The target is a carbohydrate kinase PfkB domain-containing protein from Bacillota.

Target sequence: MSHIVVVGSCSMDLVVTSDKRPNAGETVLGKSFKTVPGGKGANQAVASARLGADVYMVGRVGDDAYGQDILSNLETQGVRTSYMKPVTEMESGTAHIILAEGDNSIVVVKGANNEVTPDYVREAFSTIDNIGMVLIQQEIPEETVEAVCAICKKKKSLSF

Starting nanobody (VHH) binder, numbered sequentially along the chain: DVQLVESGGGLVHPGGSLRLSCAASGRTSSKYDMGWFRQAPGKDREFVAAISKVDGYTYYADSVQGRFTISRDNDKNSVYLQMNSLKPEDTAVYYCAAGKYAFWLRRERNVQYWGRGTQVTVSS

Co-folded model of the target and the binder:
Amino acid sequence: MSHIVVVGSCSMDLVVTSDKRPNAGETVLGKSFKTVPGGKGANQAVASARLGADVYMVGRVGDDAYGQDILSNLETQGVRTSYMKPVTEMESGTAHIILAEGDNSIVVVKGANNEVTPDYVREAFSTIDNIGMVLIQQEIPEETVEAVCAICKKKKSLSF
Amino acid sequence: DVQLVESGGGLVHPGGSLRLSCAASGRTSSKYDMGWFRQAPGKDREFVAAISKVDGYTYYADSVQGRFTISRDNDKNSVYLQMNSLKPEDTAVYYCAAGKYAFWLRRERNVQYWGRGTQVTVSS
């Protein structure tokens, strides 16, 4: 059985709803708050696993509670997390989302996603066997995207 | 519903060795990674070592790196701490600890289950 390998980002989405967005220096009262595991890489891995694929996620999390929650969610959804290694003394990626006025505003803090490096992905690809497809997004360092593409050309694996 | 039982503590001269054991039991005990903390008299409880049951990766406090070795036996649901080159500063109650991921076991606040502890005394 061949594996799908997803190389990409993981984050915790911090979602606030409010009637309006604050201006600089302004405080507004929000209506609700929730956290939702997210990130384009993690979402694709979960979607692939839900469709019945055998999926590895190759990514990084911080050494915070969000990192633990991100890992737990991936595992619960049937995604293999052996290459979701945490980064010491670094926060997990977060997306700070304000839903207001019929639209959203997002501040992304990449955090540990910046540590998805070319060397990290090369290690993962040297260990994971029987790769049938590689999915990648651009919320990780550009040199890493280039490294994955180069690996896929050498192995003639599908990518993107 | 996880119970942790330590054994192997005792009195040893400086430079000596001891091997601690911790057996985990309970219906969900196989889901947890395990490690060791210690508490010296008058001090806070501190991380010693942890090991992942899935890939065998280990974590050590700087003060024990190179002298202590953590290992596991997944069939027996047990972990072991081999303590070599013991120093008086290693004198403490040693606690077995369990949590979902070994990496996060490095912080006391992430420990979900504790053993009762076993005394290790290093004395001339």

Every structure and every effect on binding here is computed rather than measured, reflecting how a structure prediction model judges the interface.

## Round 1: Phe103Val

What happens when Phe103Val puts a small branched side chain in the binder's CDR3 loop?

The swap is predicted to weaken binding. Neither version docks reliably, so contacts cannot explain the difference. The starting design remains the parent sequence, the best so far and the basis for the next swap.

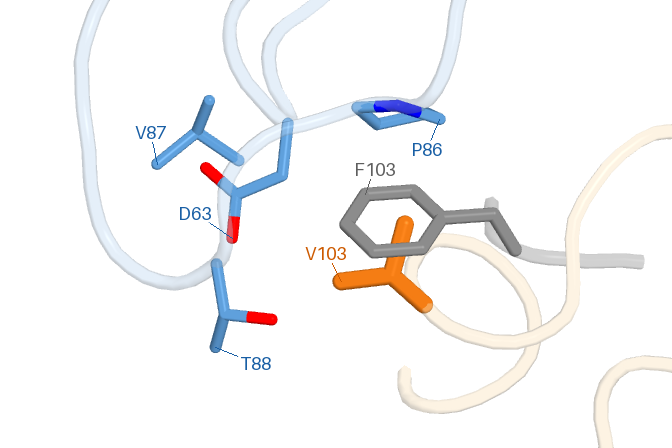
Phe103Val, with the old side chain gray, the new one orange, and target Asp63, Pro86, Val87 and Thr88 blue. Only one of the repeated predictions is pictured each time, with dashes for its possible hydrogen bonds; a bond that most other predictions lack is treated as absent in the text.

## Round 2: Phe103Asn

How does a polar amide, Phe103Asn, fare at the same position?

Predicted affinity is lower, and Phe103 stays. The binder again has no dependable placement from which to read a cause.

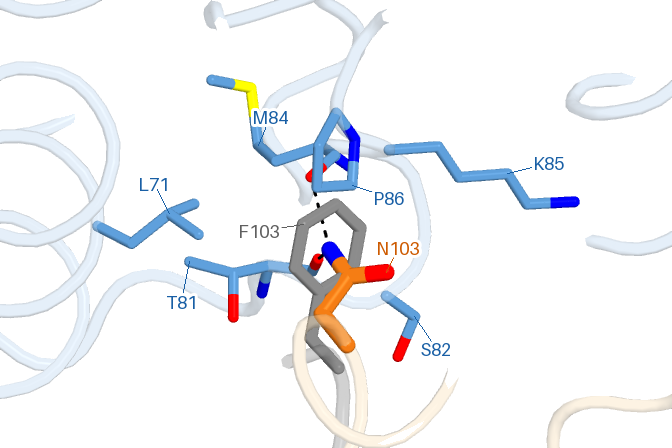
Phe103Asn near target Leu71, Met84 and Lys85, with the old binder laid onto the new pose.

## Round 3: Trp104Tyr

What does Trp104Tyr, an exchange of aromatics in CDR3, do?

The modelled interface improves, and Tyr104 joins the parent sequence. The previously unsettled binder now adopts a defined position. Its tyrosine hydrogen-bonds to the backbone of target Gly62 and Gln68 and rests against Asp63, Gly67, Gln68 and Pro86. A smaller ring tipped with a hydroxyl may fit this spot better than the bulky indole.

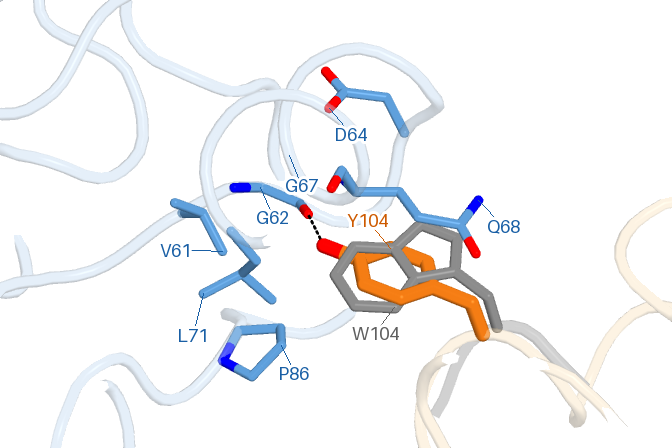
Trp104Tyr among target Gly62, Gly67, Gln68 and Pro86.

## Round 4: Lys100Thr

What follows when Lys100Thr shortens a CDR3 side chain and removes its charge?

The variant is predicted to bind much more weakly and is dropped. Binder Lys100 hydrogen-bonds to Ser72 on a target helix, whereas with threonine the docking becomes uncertain. Threonine may be too short to reach.

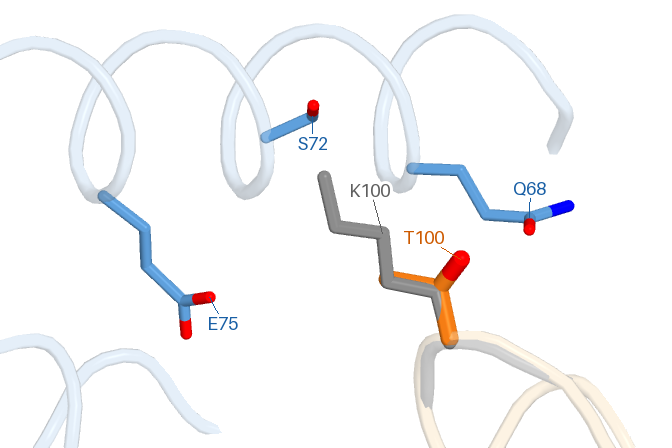
Lys100Thr beside target Gln68, Ser72 and Glu75.

## Round 5: Val54Arg

How does Val54Arg, a long cationic side chain in CDR2, affect the interface?

It is predicted to strengthen binding and is carried forward. Valine has no lasting contact, but arginine lies against target Thr81 and hydrogen-bonds to the backbone of Thr81 and Met84. Its length probably brings hydrogen-bond donors within range of those carbonyls.

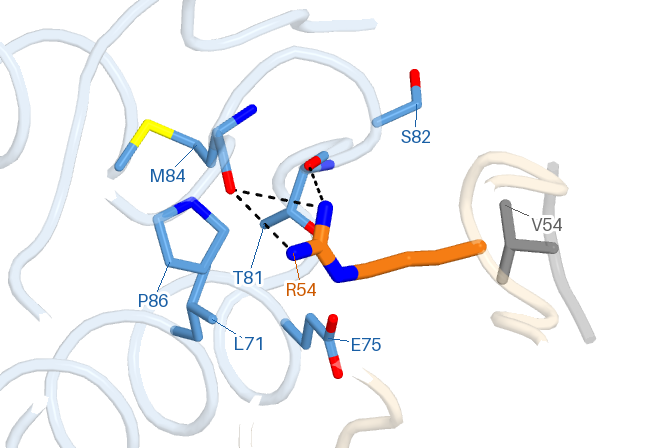
Val54Arg with target Glu75, Thr81 and Met84.

## Round 6: Arg107Trp

What comes of trading charge for aromatic bulk with Arg107Trp in CDR3?

The modelled interface deteriorates sharply, so Arg107 stays. Tryptophan touches target Asp63 but cannot reproduce arginine's salt bridge to it. Elsewhere, binder Arg54 exchanges its backbone bonds for a salt bridge with target Glu75, and binder Asp55 loses its bridge to target Lys85, suggesting that the cost extends into CDR2.

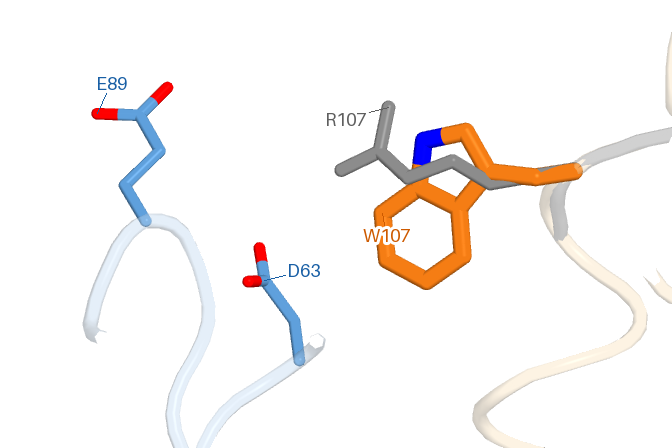
Arg107Trp near target Asp63 and Glu89.

## Round 7: Tyr104Phe

What happens when Tyr104Phe removes just the hydroxyl?

Predicted affinity is lower, and tyrosine is kept. Phenylalanine preserves the ring's packing and also touches target Asp64, but the hydrogen bond to the Gly62 backbone disappears. That bond probably accounts for the difference, although binder Arg54 also gains a salt bridge with target Glu75.

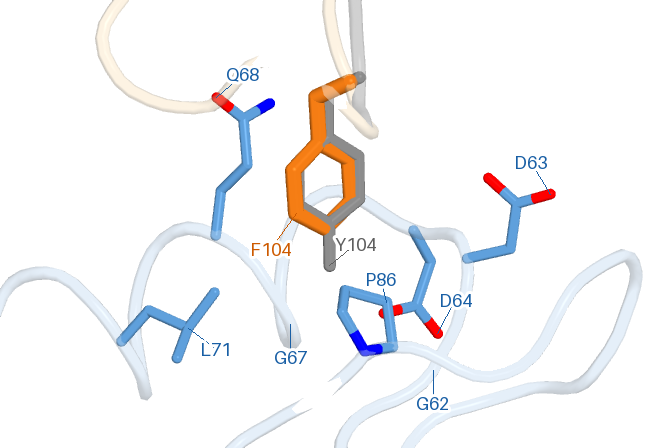
Tyr104Phe among target Gly62, Asp64, Gln68 and Pro86.

## Round 8: Tyr104His

How does a smaller polar ring, Tyr104His, compare?

This variant is predicted to bind far more weakly and is set aside. No reliable arrangement replaces tyrosine's packing and its bond to target Gly62. Histidine can donate a hydrogen bond, but likely cannot span the same distance.

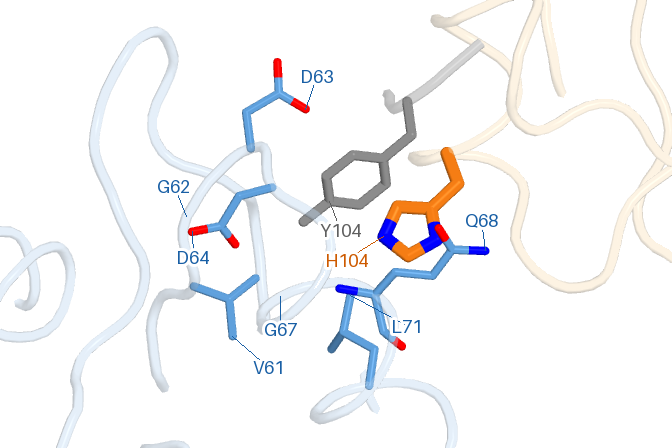
Tyr104His with target Gly62, Asp63, Gly67 and Gln68.

## Round 9: Tyr104Leu

What about an aliphatic side chain, Tyr104Leu?

Predicted affinity is much lower, leaving the parent sequence unchanged. The binder no longer settles on the target. Leucine lacks both the flat ring and the hydroxyl, so hydrophobicity alone seems insufficient here.

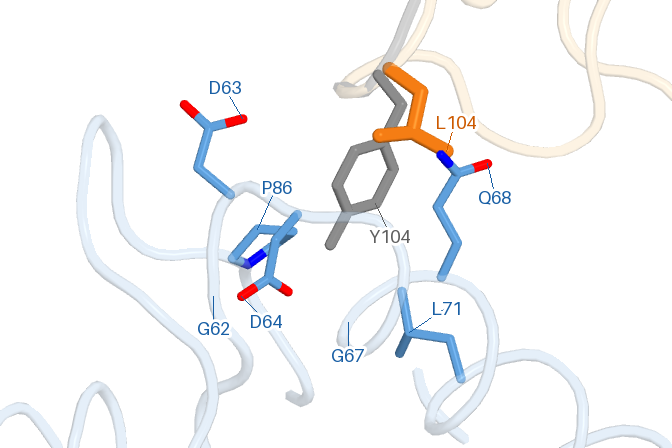
Tyr104Leu laid onto the earlier design's pose, near target Gly62, Gly67 and Pro86.

## Round 10: Asn110Asp

What does Asn110Asp do by turning a CDR3 amide into an acid?

It is predicted to weaken binding greatly and is discarded. Binder Asn110 hydrogen-bonds to target Gln68, while the variant has no trustworthy placement. Aspartate keeps the shape but loses the donor group, and its charge may be unwelcome at a site containing target Asp63 and Asp64.

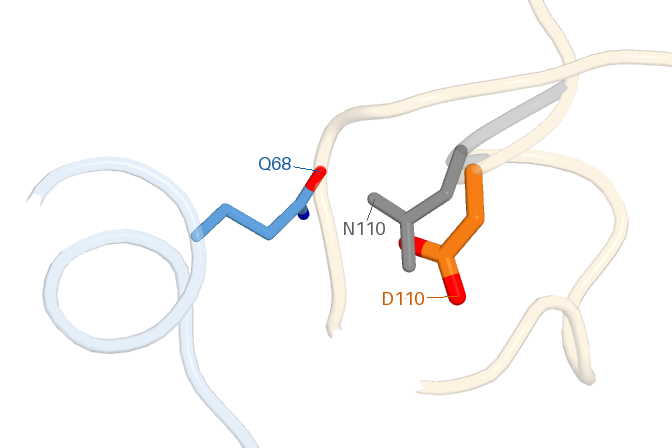
Asn110Asp laid onto the earlier design's pose, beside target Gln68.

## Round 11: Lys100Gln

How does Lys100Gln, with a fairly long neutral side chain, fare?

The modelled interface deteriorates, and lysine stays. Glutamine only grazes target Ser72, where lysine makes a hydrogen bond. Binder Arg54 also gives up its backbone bonds and pairs with target Glu75. The penalty is milder than with threonine, consistent with reach mattering, though charge may contribute too.

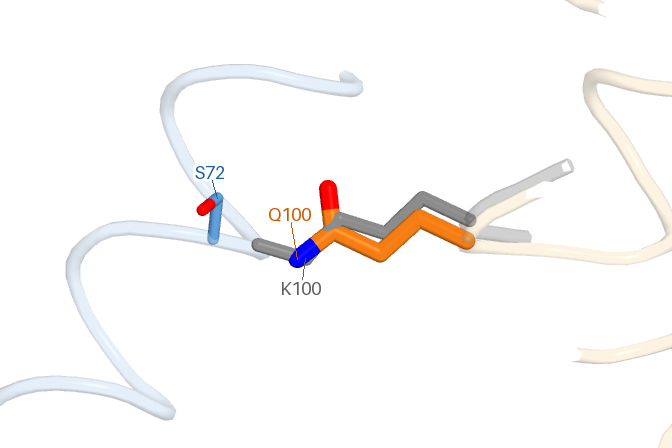
Lys100Gln beside target Ser72.

## Round 12: Tyr104Asp

What results when Tyr104Asp replaces the ring with a short acid?

Predicted affinity is far lower, and the swap is rejected. The docking becomes unreliable. Aspartate probably cannot cover tyrosine's packing surface, and it would bring negative charge close to target Asp63.

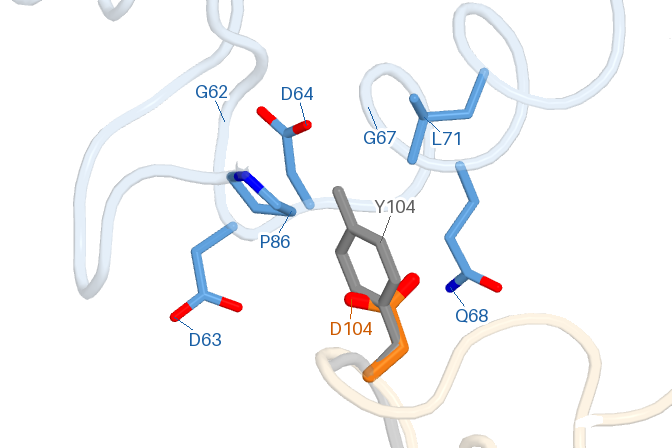
Tyr104Asp laid onto the earlier design's pose, near target Gly62, Asp63 and Asp64.

## Round 13: Tyr104Arg

And what of a positive charge, Tyr104Arg?

It too is predicted to bind much more weakly, so Tyr104 remains. Despite the nearby target acids, no well-defined complex emerges. With both charges faring poorly, this position appears to depend on ring shape and hydroxyl placement.

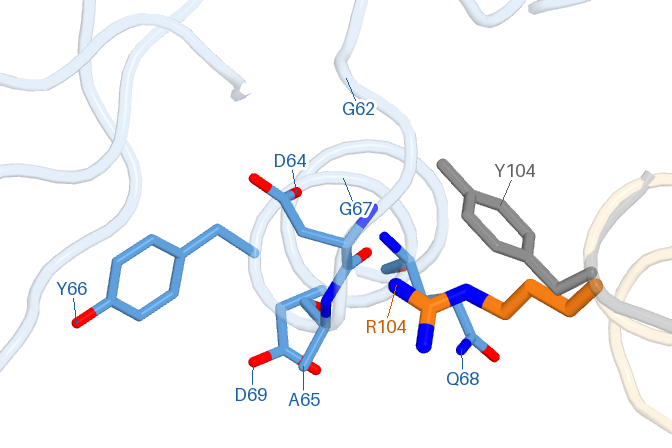
Tyr104Arg laid onto the earlier design's pose, near target Gly62, Asp64 and Asp69.

## Round 14: Tyr101Arg

What does arginine do in place of another CDR3 tyrosine, in Tyr101Arg?

The modelled interface deteriorates markedly, and Tyr101 is retained. Tyrosine lies along target Gln68, Leu71 and Glu75, hydrogen-bonding to Glu75 and the Ser72 backbone. Arginine touches Leu71, bonds to Ser72 and forms a salt bridge with Glu75, but packs less broadly.

Binder Arg54 also switches from its backbone bonds to target Glu75, and binder Asp55 loses target Lys85. The new charge pairs apparently cannot repay these losses.

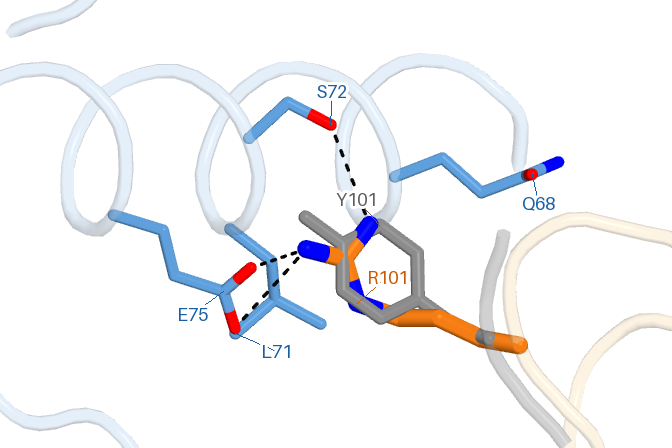
Tyr101Arg with target Gln68, Leu71, Ser72 and Glu75.

## Round 15: Tyr57Asp

What happens when Tyr57Asp places an acid in CDR2?

The variant is predicted to bind much more tightly and becomes the parent sequence. Tyrosine makes no persistent contact, whereas aspartate forms a salt bridge with target Lys85, already a partner of binder Asp55. The gain plausibly comes from giving an idle position a complementary charge.

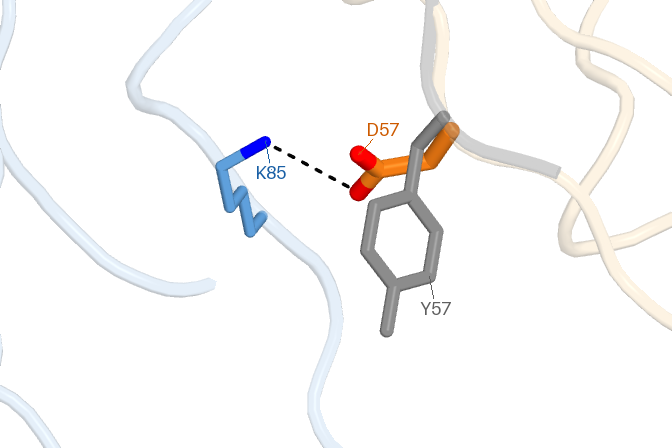
Tyr57Asp beside target Lys85.

## Round 16: Arg54Asn

How does the shorter, neutral side chain of Arg54Asn compare?

Predicted affinity is much lower, so Arg54 stays. Arginine rests on target Leu71 and Thr81 and bonds to the Thr81 and Met84 backbone, while asparagine holds no stable contact. Binder Asp55 also stops packing against target Ser82. Like valine, asparagine seems to lack the reach.

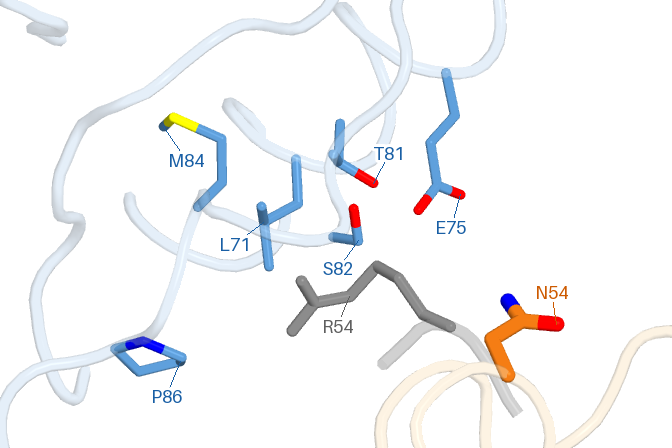
Arg54Asn with target Leu71, Thr81, Ser82 and Met84.

## Round 17: Asp55Arg

What does reversing a CDR2 charge with Asp55Arg do?

The swap is predicted to weaken binding substantially and is not kept. Arginine still touches target Ser82 and adds hydrogen bonds to the Thr81 and Ser82 backbone, but forfeits the Lys85 salt bridge. Binder Arg54 also loses its contacts with target Leu71 and Thr81, perhaps because the adjacent arginines compete for that surface.

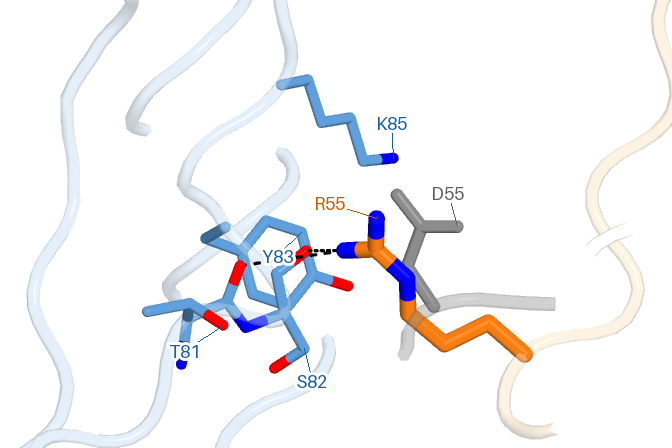
Asp55Arg with target Thr81, Ser82 and Lys85.

## What the predictions favor

The best design is Val54Arg + Tyr57Asp + Trp104Tyr, with a confidently modelled interface and far higher predicted affinity than the start.

Final sequence: DVQLVESGGGLVHPGGSLRLSCAASGRTSSKYDMGWFRQAPGKDREFVAAISKRDGDTYYADSVQGRFTISRDNDKNSVYLQMNSLKPEDTAVYYCAAGKYAFYLRRERNVQYWGRGTQVTVSS

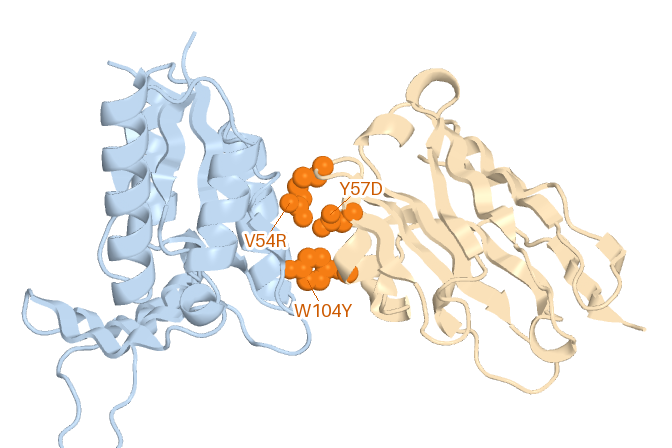
The final complex, with the target pale blue, the binder pale orange, and the side chains from Val54Arg + Tyr57Asp + Trp104Tyr as orange spheres.

In CDR3, the predictions favor tyrosine at 104, for ring packing and a bond to the target's Gly62 backbone, and at 101, for broad contact along the target helix. They also favor lysine at 100 for target Ser72, arginine at 107 for target Asp63 and a neutral amide at 110 for target Gln68. Binder Phe103, varied only in the starting design, rests on target Asp63, Pro86 and Thr88. Binder Arg106 also pairs with target Asp63, but its importance is untested.

In CDR2, the preference is for a long hydrogen-bond donor, arginine, at 54 to reach the backbone of target Thr81 and Met84, and for acids at 55 and 57 to meet target Lys85.

The predictions argue against shortening binder residues 54 or 100, replacing either interface tyrosine, removing the charge at 107, or placing an acid at 110 or a base at 55. They also disfavor swaps that gain a contact at the expense of CDR2's hold on the target backbone and Lys85.